The target is a GntR family transcriptional regulator of the FCB group: MISIDHHNGIPVFRQIIDQVKFHVVSGLLAPGDELPSTRALSGQLGLNPMTVSKAYSLLEAEGLVERRRGRPLTVKPLRDQTVHAEKLEQLKPQLTQLATMVRQLGVDRAEVVDLFHSILDTLEEDNHDT

The starting antibody Fv, with its heavy (H:) and light (L:) chains each numbered sequentially, is: VH: EVQLQQSGAELVRPGASVKLSCTASGFKYTDYFLHWVKQRPEQGLEWIGRILLNFLFTRYAPKFQDKATITADTSSNTAYLQLSSLTSEDTAVYYCTRPKGIMSKAFAYWGQGTTLTVSS VL: DIQMTQTTSSLSASLGDRVTISCRASQDISKYLNWYQQKPDGTVKLLIYYASKLASGVPSRFSGSGSGTDYSLTISNLEQEDIATYFCQQSNEFPWTFGGGTKLEIK

Here is the predicted structure of the unmutated complex.
Amino acid sequence: MISIDHHNGIPVFRQIIDQVKFHVVSGLLAPGDELPSTRALSGQLGLNPMTVSKAYSLLEAEGLVERRRGRPLTVKPLRDQTVHAEKLEQLKPQLTQLATMVRQLGVDRAEVVDLFHSILDTLEEDNHDT
Amino acid sequence: EVQLQQSGAELVRPGASVKLSCTASGFKYTDYFLHWVKQRPEQGLEWIGRILLNFLFTRYAPKFQDKATITADTSSNTAYLQLSSLTSEDTAVYYCTRPKGIMSKAFAYWGQGTTLTVSS
Amino acid sequence: DIQMTQTTSSLSASLGDRVTISCRASQDISKYLNWYQQKPDGTVKLLIYYASKLASGVPSRFSGSGSGTDYSLTISNLEQEDIATYFCQQSNEFPWTFGGGTKLEIK
């Protein structure tokens, strides 16, 4: 899910970068996909255009997007090995948050693992296209 | 229930522009790509391009790069296809369509189609 | 661009027949091949995705097969409601492309 949370303590430009990176790594955004103008995206998200511009500059600096003469910024290809390692890194924050909740609720570890398998099986039915 | 409701038929003159619309309901609008497809009786189906509804990323088939502009407005749950410099070759039925799931590459939901006629 | 070819543009068959519609890609598409049914009123329905997987709500008399460049759709026990035009479509690389369609008629 792509959304901006103004109250989580993470700068908005960082949230944009992290979500775009997740979509590039997951394959939702493909190489050659074009970014909107900073004005269009800032209008869509209700953001300051300078915040979007900062996010775009950092995405380019990280090598996730590239400038093309006469064209909008464009998603870059990533190497397969980089993509795999990055996929796992994308999961860590959410798994950490989940693990914290599991400890707080006192739920049995084995039951959580079984529940996660069940949820994954449900989601594969919705996204089974590979 | 997922529904894609398209705007009504259009009759336009060569050289003009037109903007077709597709209004979505029954799903979280911002999580999906929306695609546009052109159909002519003699040329079959042609994929025009797509838009990611919340970040507005776009992709076009090379043939349509200078013909089509795909936009979206989250406040109205509506995507748009604008076609410029119209010719008789733009006479077709235009469909909006959505993949089966967020990561899917198969078009499970289709609008009813909008007929565009370009006539001198 | 990947060219998708359906060499049979029109096909006539009897109720109860088994019908096979072919689709060939100009290069390997790694089973990223979908089949669609378009009824005469223009309504489009996904039948098969990823070469062989049956879409939700589609009768089991529809099946898909193939790999590499050669794919097929099979309709067993043909019914009146199967009068339609059938399109294949590759989603392996952009731009995504469709076959020319095969119009199925019942004699």

Nothing here is measured; every structure and outcome is a computed prediction.

Round 1 changes H:Phe33 to Ile and L:Tyr32 to Leu. Once these are in place, the binder is predicted to bind far more loosely. The original rings rest on target Leu28 and Thr130, respectively. With both gone, the model finds no reliable pose, and the starting design remains the template, the best design so far.

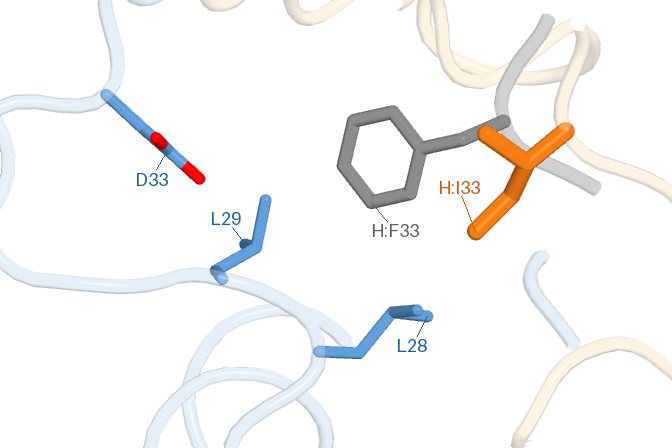
H:Phe33 to Ile is shown with target Leu28, Leu29 and Asp33 (old side chain gray, new orange, target blue). Only one of the repeated predictions is pictured each time, with dashes for its possible hydrogen bonds; the text goes by what most predictions agree on, which may be fewer bonds.

Round 2 changes H:Leu52 to Asn and H:Arg59 to Asn. In simulations, this variant binds far less favorably than the template and has no dependable placement. H:Leu52 normally touches target Leu29, while H:Arg59 forms a salt bridge with target Asp33 and a hydrogen bond to the Pro31 backbone. Asparagine supplies neither a greasy surface nor a charge.

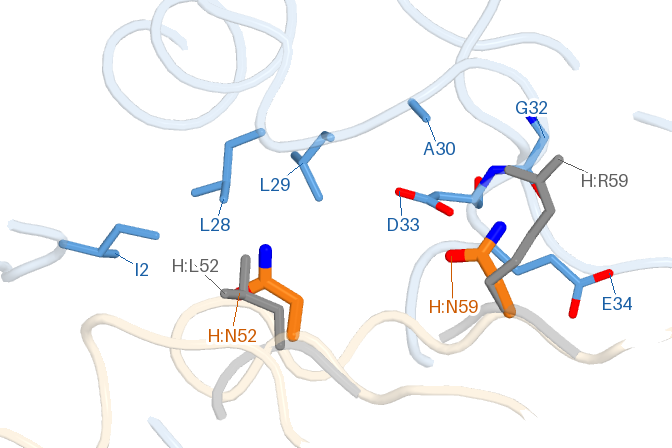
H:Leu52 to Asn and H:Arg59 to Asn are overlaid on the template's pose, near target Leu29 and Asp33.

In round 3, the model says H:Lys28 to Gly with L:Phe94 to Tyr weakens the interface. Neither position holds the target firmly before or after. Elsewhere, H:Leu52, H:Met103 and H:Lys105 lose contacts while H:Ser104 gains one, so the effect may be indirect.

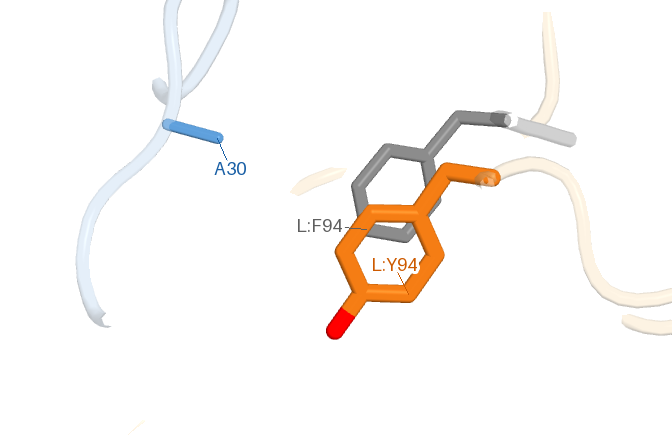
L:Phe94 to Tyr is shown with target Ala30.

Round 4 concerns H:Phe57 to Leu and L:Tyr32 to Pro: predicted binding worsens sharply, and the pose becomes uncertain. H:Phe57, in CDR-H2, lies against target Val20, Leu29, Leu35, Pro36 and Val75. Leucine may underfill this hydrophobic patch, though proline could also distort CDR-L1.

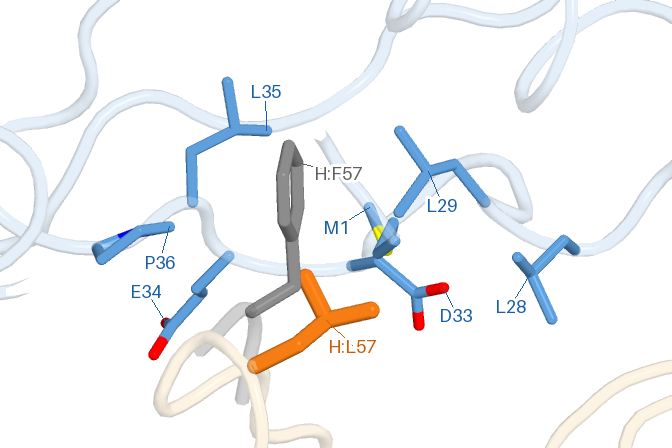
H:Phe57 to Leu is shown with target Leu29, Leu35 and Pro36.

Once round 5 changes H:Arg59 to Glu and H:Ser104 to Asn, the binder is expected to bind far more loosely. No trustworthy complex emerges. Glutamate would put a like charge beside target Asp33, and asparagine may disturb the serine's hydrogen bond to target Asp129.

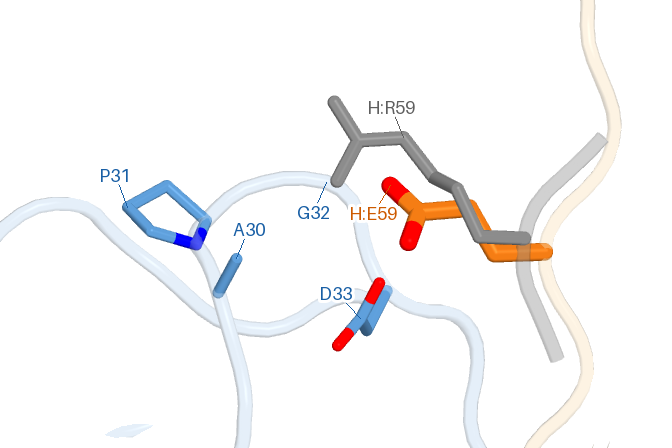
H:Arg59 to Glu is overlaid on the template's pose, near target Pro31, Gly32 and Asp33.

Round 6 changes H:Leu56 to Phe and H:Ser104 to Pro. Simulated binding is far less favorable, with no settled pose. H:Leu56 fits against target Pro36, Ala40 and Gln44, where a ring may be too bulky. Proline, meanwhile, has no hydroxyl to offer target Asp129.

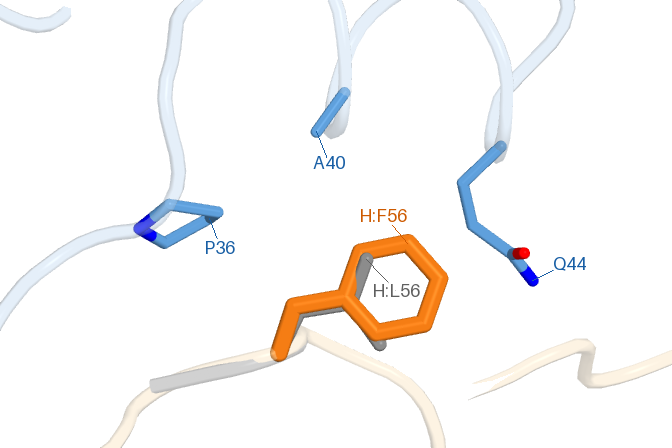
H:Leu56 to Phe is shown with target Pro36, Ala40 and Gln44.

In round 7, the model says H:Thr58 to Gly with L:Tyr50 to Gln greatly weakens the interface and leaves its geometry unclear. H:Thr58 makes a backbone-to-backbone hydrogen bond with target Glu34, whereas L:Tyr50 has no consistent contact. Glycine retains the backbone groups, but its flexibility may loosen the strand that presents them.

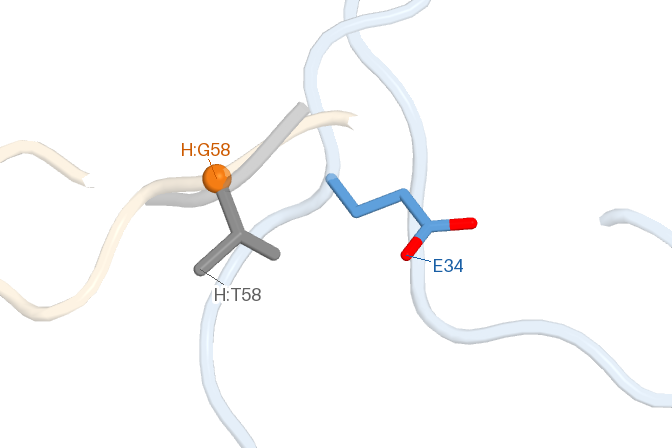
H:Thr58 to Gly is shown with target Glu34.

Round 8 concerns H:Asp31 to Phe and H:Arg50 to Met: predicted binding worsens greatly, and the binder cannot be placed reliably. In the template, H:Asp31 touches target Met1, and H:Arg50 engages target Asp33 and the Leu28 backbone. Methionine cannot form the salt bridge to Asp33, a plausible cost.

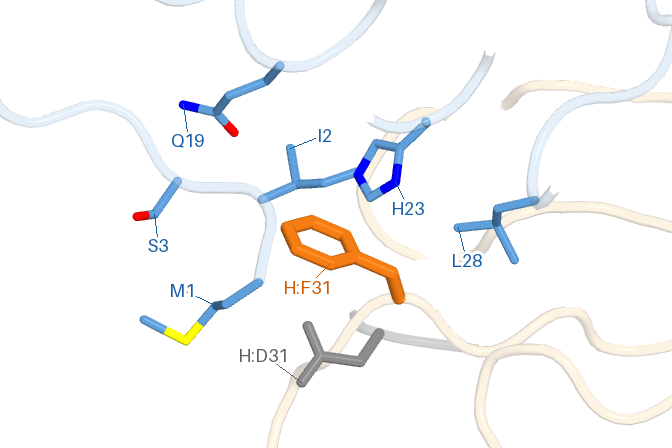
H:Asp31 to Phe is overlaid on the template's pose, near target Met1, Ile2 and His23.

Once round 9 changes H:Ile102 to Pro and H:Met103 to Lys, the binder is predicted to bind more tightly. Both original CDR-H3 residues lean on target Leu28. Proline only grazes it, but lysine keeps that contact, reaches target Thr130 and hydrogen-bonds to the Ser26 backbone. A long hydrocarbon stem with a polar tip seems to suit this spot. Elsewhere, H:Leu52 gains contact with target Leu28, and H:Leu53 loses a hydrogen bond to target Gln44. Both changes enter the template.

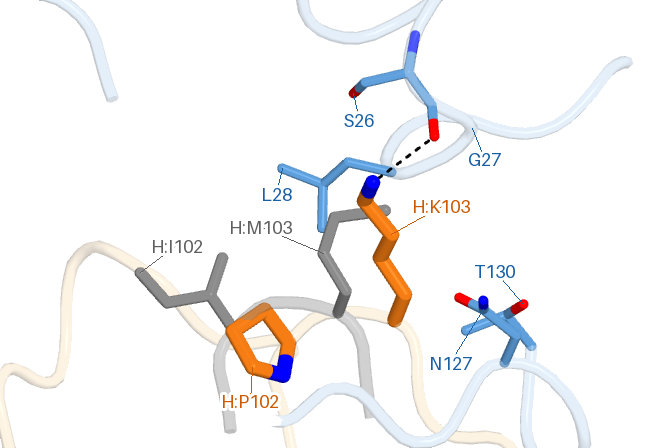
H:Ile102 to Pro and H:Met103 to Lys are shown with target Ser26, Leu28 and Thr130.

Round 10 changes H:Arg50 to Gly and H:Leu53 to Tyr. In simulations, this variant binds far less favorably than the template. The salt bridge from H:Arg50 to target Asp33 disappears, and H:Arg59 lets go of target Pro31 and Gly32. Tyrosine, like the leucine, merely brushes target Gln44, so the lost arginine is the likelier cause.

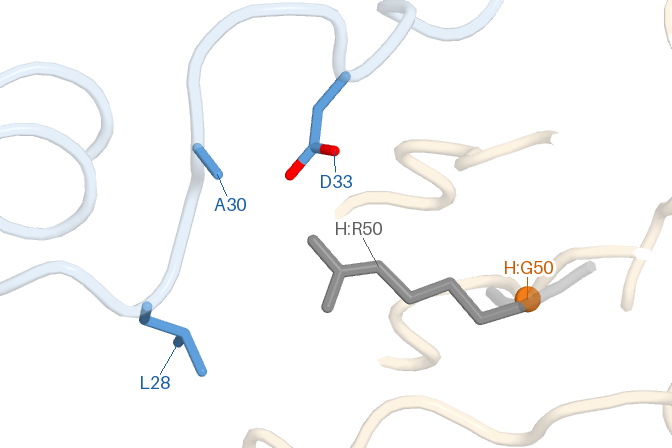
H:Arg50 to Gly is shown with target Leu28, Ala30 and Asp33.

In round 11, the model says H:Asp31 to Glu with H:Lys103 to Gly greatly weakens the interface. Glutamate gains packing against target Met1 and Ile2 and a hydrogen bond to the Ile2 backbone. Glycine, however, loses the bond to target Ser26 and most contact with Leu28 and Thr130, which apparently outweighs those gains.

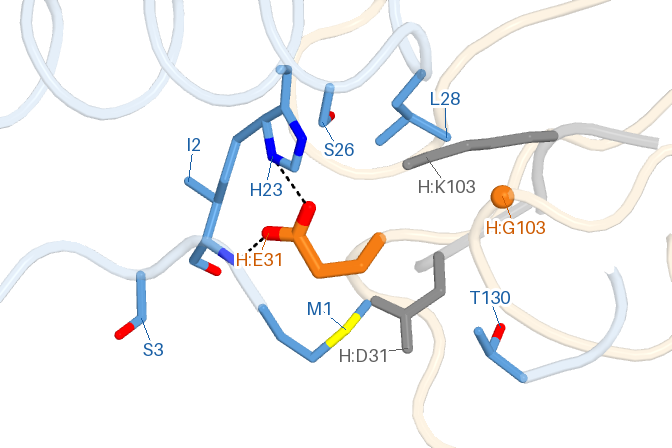
H:Asp31 to Glu and H:Lys103 to Gly are shown with target Met1, Ile2, Ser26 and Leu28.

Round 12 concerns H:Arg59 to Ile and L:Tyr50 to Gly: predicted binding worsens sharply, with no convincing pose. Isoleucine cannot pair with target Asp33, and glycine removes a ring that now rests on target His128. Every replacement of H:Arg59 so far fares badly, though always alongside another change.

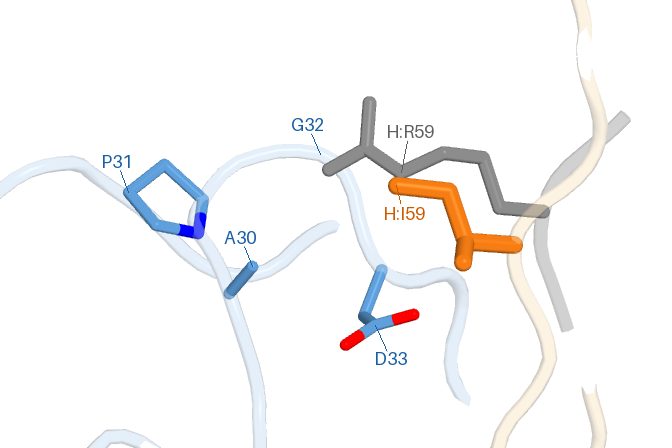
H:Arg59 to Ile is shown with target Pro31, Gly32 and Asp33.

Once round 13 changes H:Phe57 to Met and L:Tyr49 to Asp, the binder is expected to bind far more loosely. Methionine still touches target Leu29 and Leu35 but misses Val20, Pro36 and Val75. In the light-chain framework, aspartate gives up a hydrogen bond to target Asp126 and brings negative charge near Asp129. Either change could be responsible.

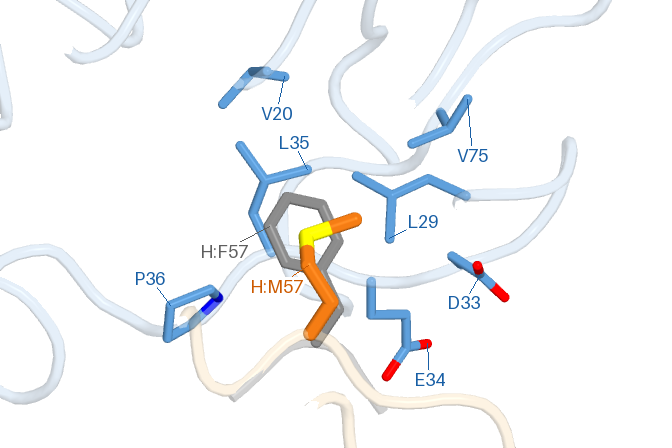
H:Phe57 to Met is shown with target Val20, Leu29, Pro36 and Val75.

Round 14 changes H:Asn54 to Gly and H:Leu56 to Gly. Simulated binding is less favorable than the template's. H:Gly54 preserves the backbone hydrogen bond to target Gln44, but H:Gly56 only skims the surface. The missing leucine contacts with target Pro36, Ala40 and Gln44 probably matter more.

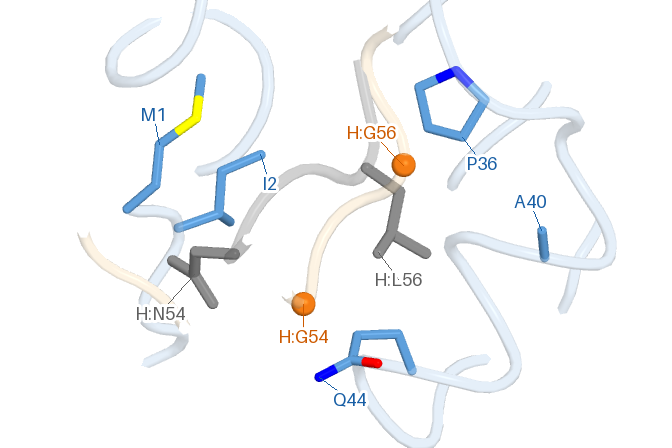
H:Asn54 to Gly and H:Leu56 to Gly are shown with target Pro36, Ala40 and Gln44.

In round 15, the model says H:Phe33 to His with H:Phe55 to Leu strengthens the interface. In CDR-H1, histidine keeps a ring against target Leu28 and adds a hydrogen bond to its backbone, which phenylalanine's ring cannot make. H:Leu55 retains target Ile2 but loses Val20 in this prediction. The new bond may explain the gain, and both changes join the template.

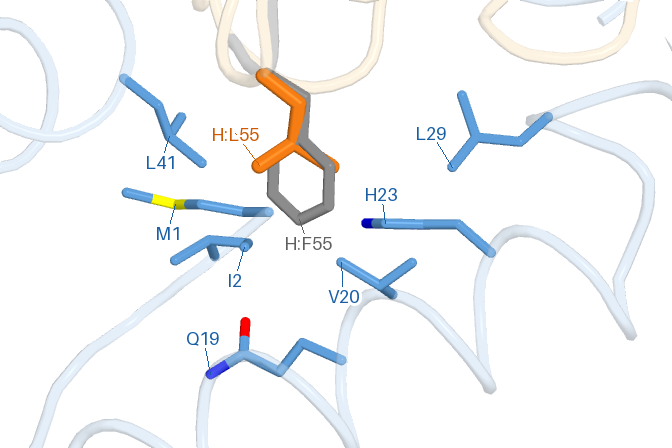
H:Phe55 to Leu is shown with target Ile2 and Val20.

Round 16 concerns H:Leu52 to Phe and H:Asn54 to Ala: predicted binding improves. Phenylalanine keeps target Leu28 and Leu29 and extends to His23. Alanine preserves the backbone bond to target Gln44 and also touches Met1. Broader packing seems to help, and the template takes both changes.

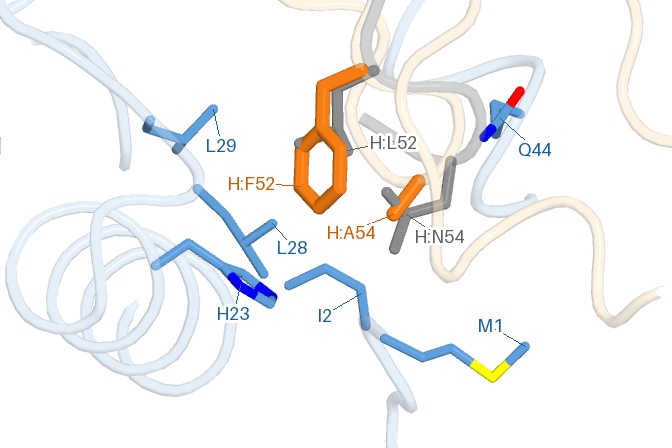
H:Leu52 to Phe and H:Asn54 to Ala are shown with target Met1, His23, Leu28 and Gln44.

Once round 17 changes H:His33 to Trp and H:Lys105 to Glu, the binder is predicted to bind far more loosely. Tryptophan still bonds to the target Leu28 backbone but shifts its packing to Leu29 and Asp33. H:Arg59 loses its salt bridge, perhaps through crowding. Glutamate gives up target Thr130 and only grazes His128.

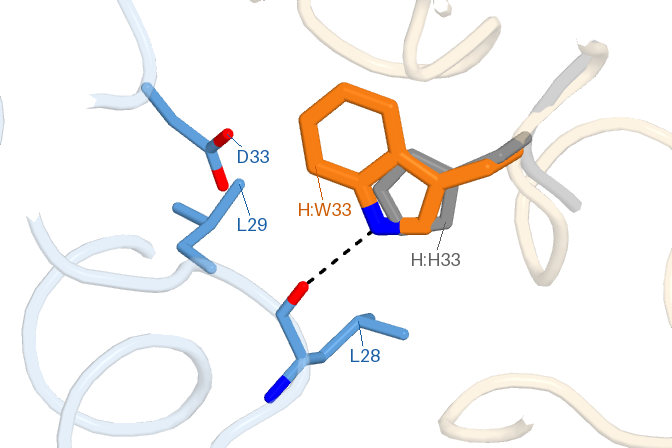
H:His33 to Trp is shown with target Leu28, Leu29 and Asp33.

The best design is the round 16 template, predicted to bind far better than the start, with a confidently modelled interface. It carries H:His33, H:Phe52, H:Ala54, H:Leu55, H:Pro102 and H:Lys103: VH: EVQLQQSGAELVRPGASVKLSCTASGFKYTDYHLHWVKQRPEQGLEWIGRIFLALLFTRYAPKFQDKATITADTSSNTAYLQLSSLTSEDTAVYYCTRPKGPKSKAFAYWGQGTTLTVSS VL: DIQMTQTTSSLSASLGDRVTISCRASQDISKYLNWYQQKPDGTVKLLIYYASKLASGVPSRFSGSGSGTDYSLTISNLEQEDIATYFCQQSNEFPWTFGGGTKLEIK

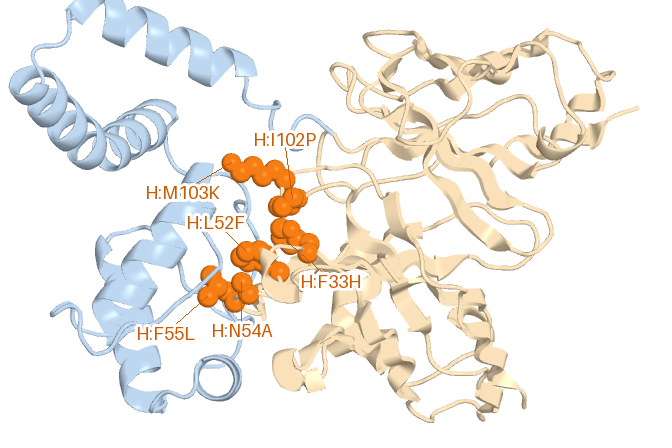
The whole complex shows the target in pale blue, the binder in pale orange and changed side chains as orange spheres.

Because the changes come in pairs, the preferences of single positions are inferences. The predictions favor a hydrophobic CDR-H2: aromatic H:Phe57 on the patch around target Val20, Leu29 and Val75, aromatic H:Phe52 against target His23, Leu28 and Leu29, and aliphatic H:Leu55 and H:Leu56 by target Ile2 and Pro36, respectively. Small H:Ala54 and branched H:Thr58 supply backbone hydrogen bonds to target Gln44 and Glu34. The predictions also favor positive H:Arg50 and H:Arg59 around target Asp33. Beside target Leu28, they prefer the compact, hydrogen-bonding ring of H:His33 and the long side chain of H:Lys103.

They disfavor removing either arginine, replacing the H:Phe57 ring, putting bulkier rings in place of H:His33 or H:Leu56, bringing an acid near target Asp129, and trimming contact side chains to glycine.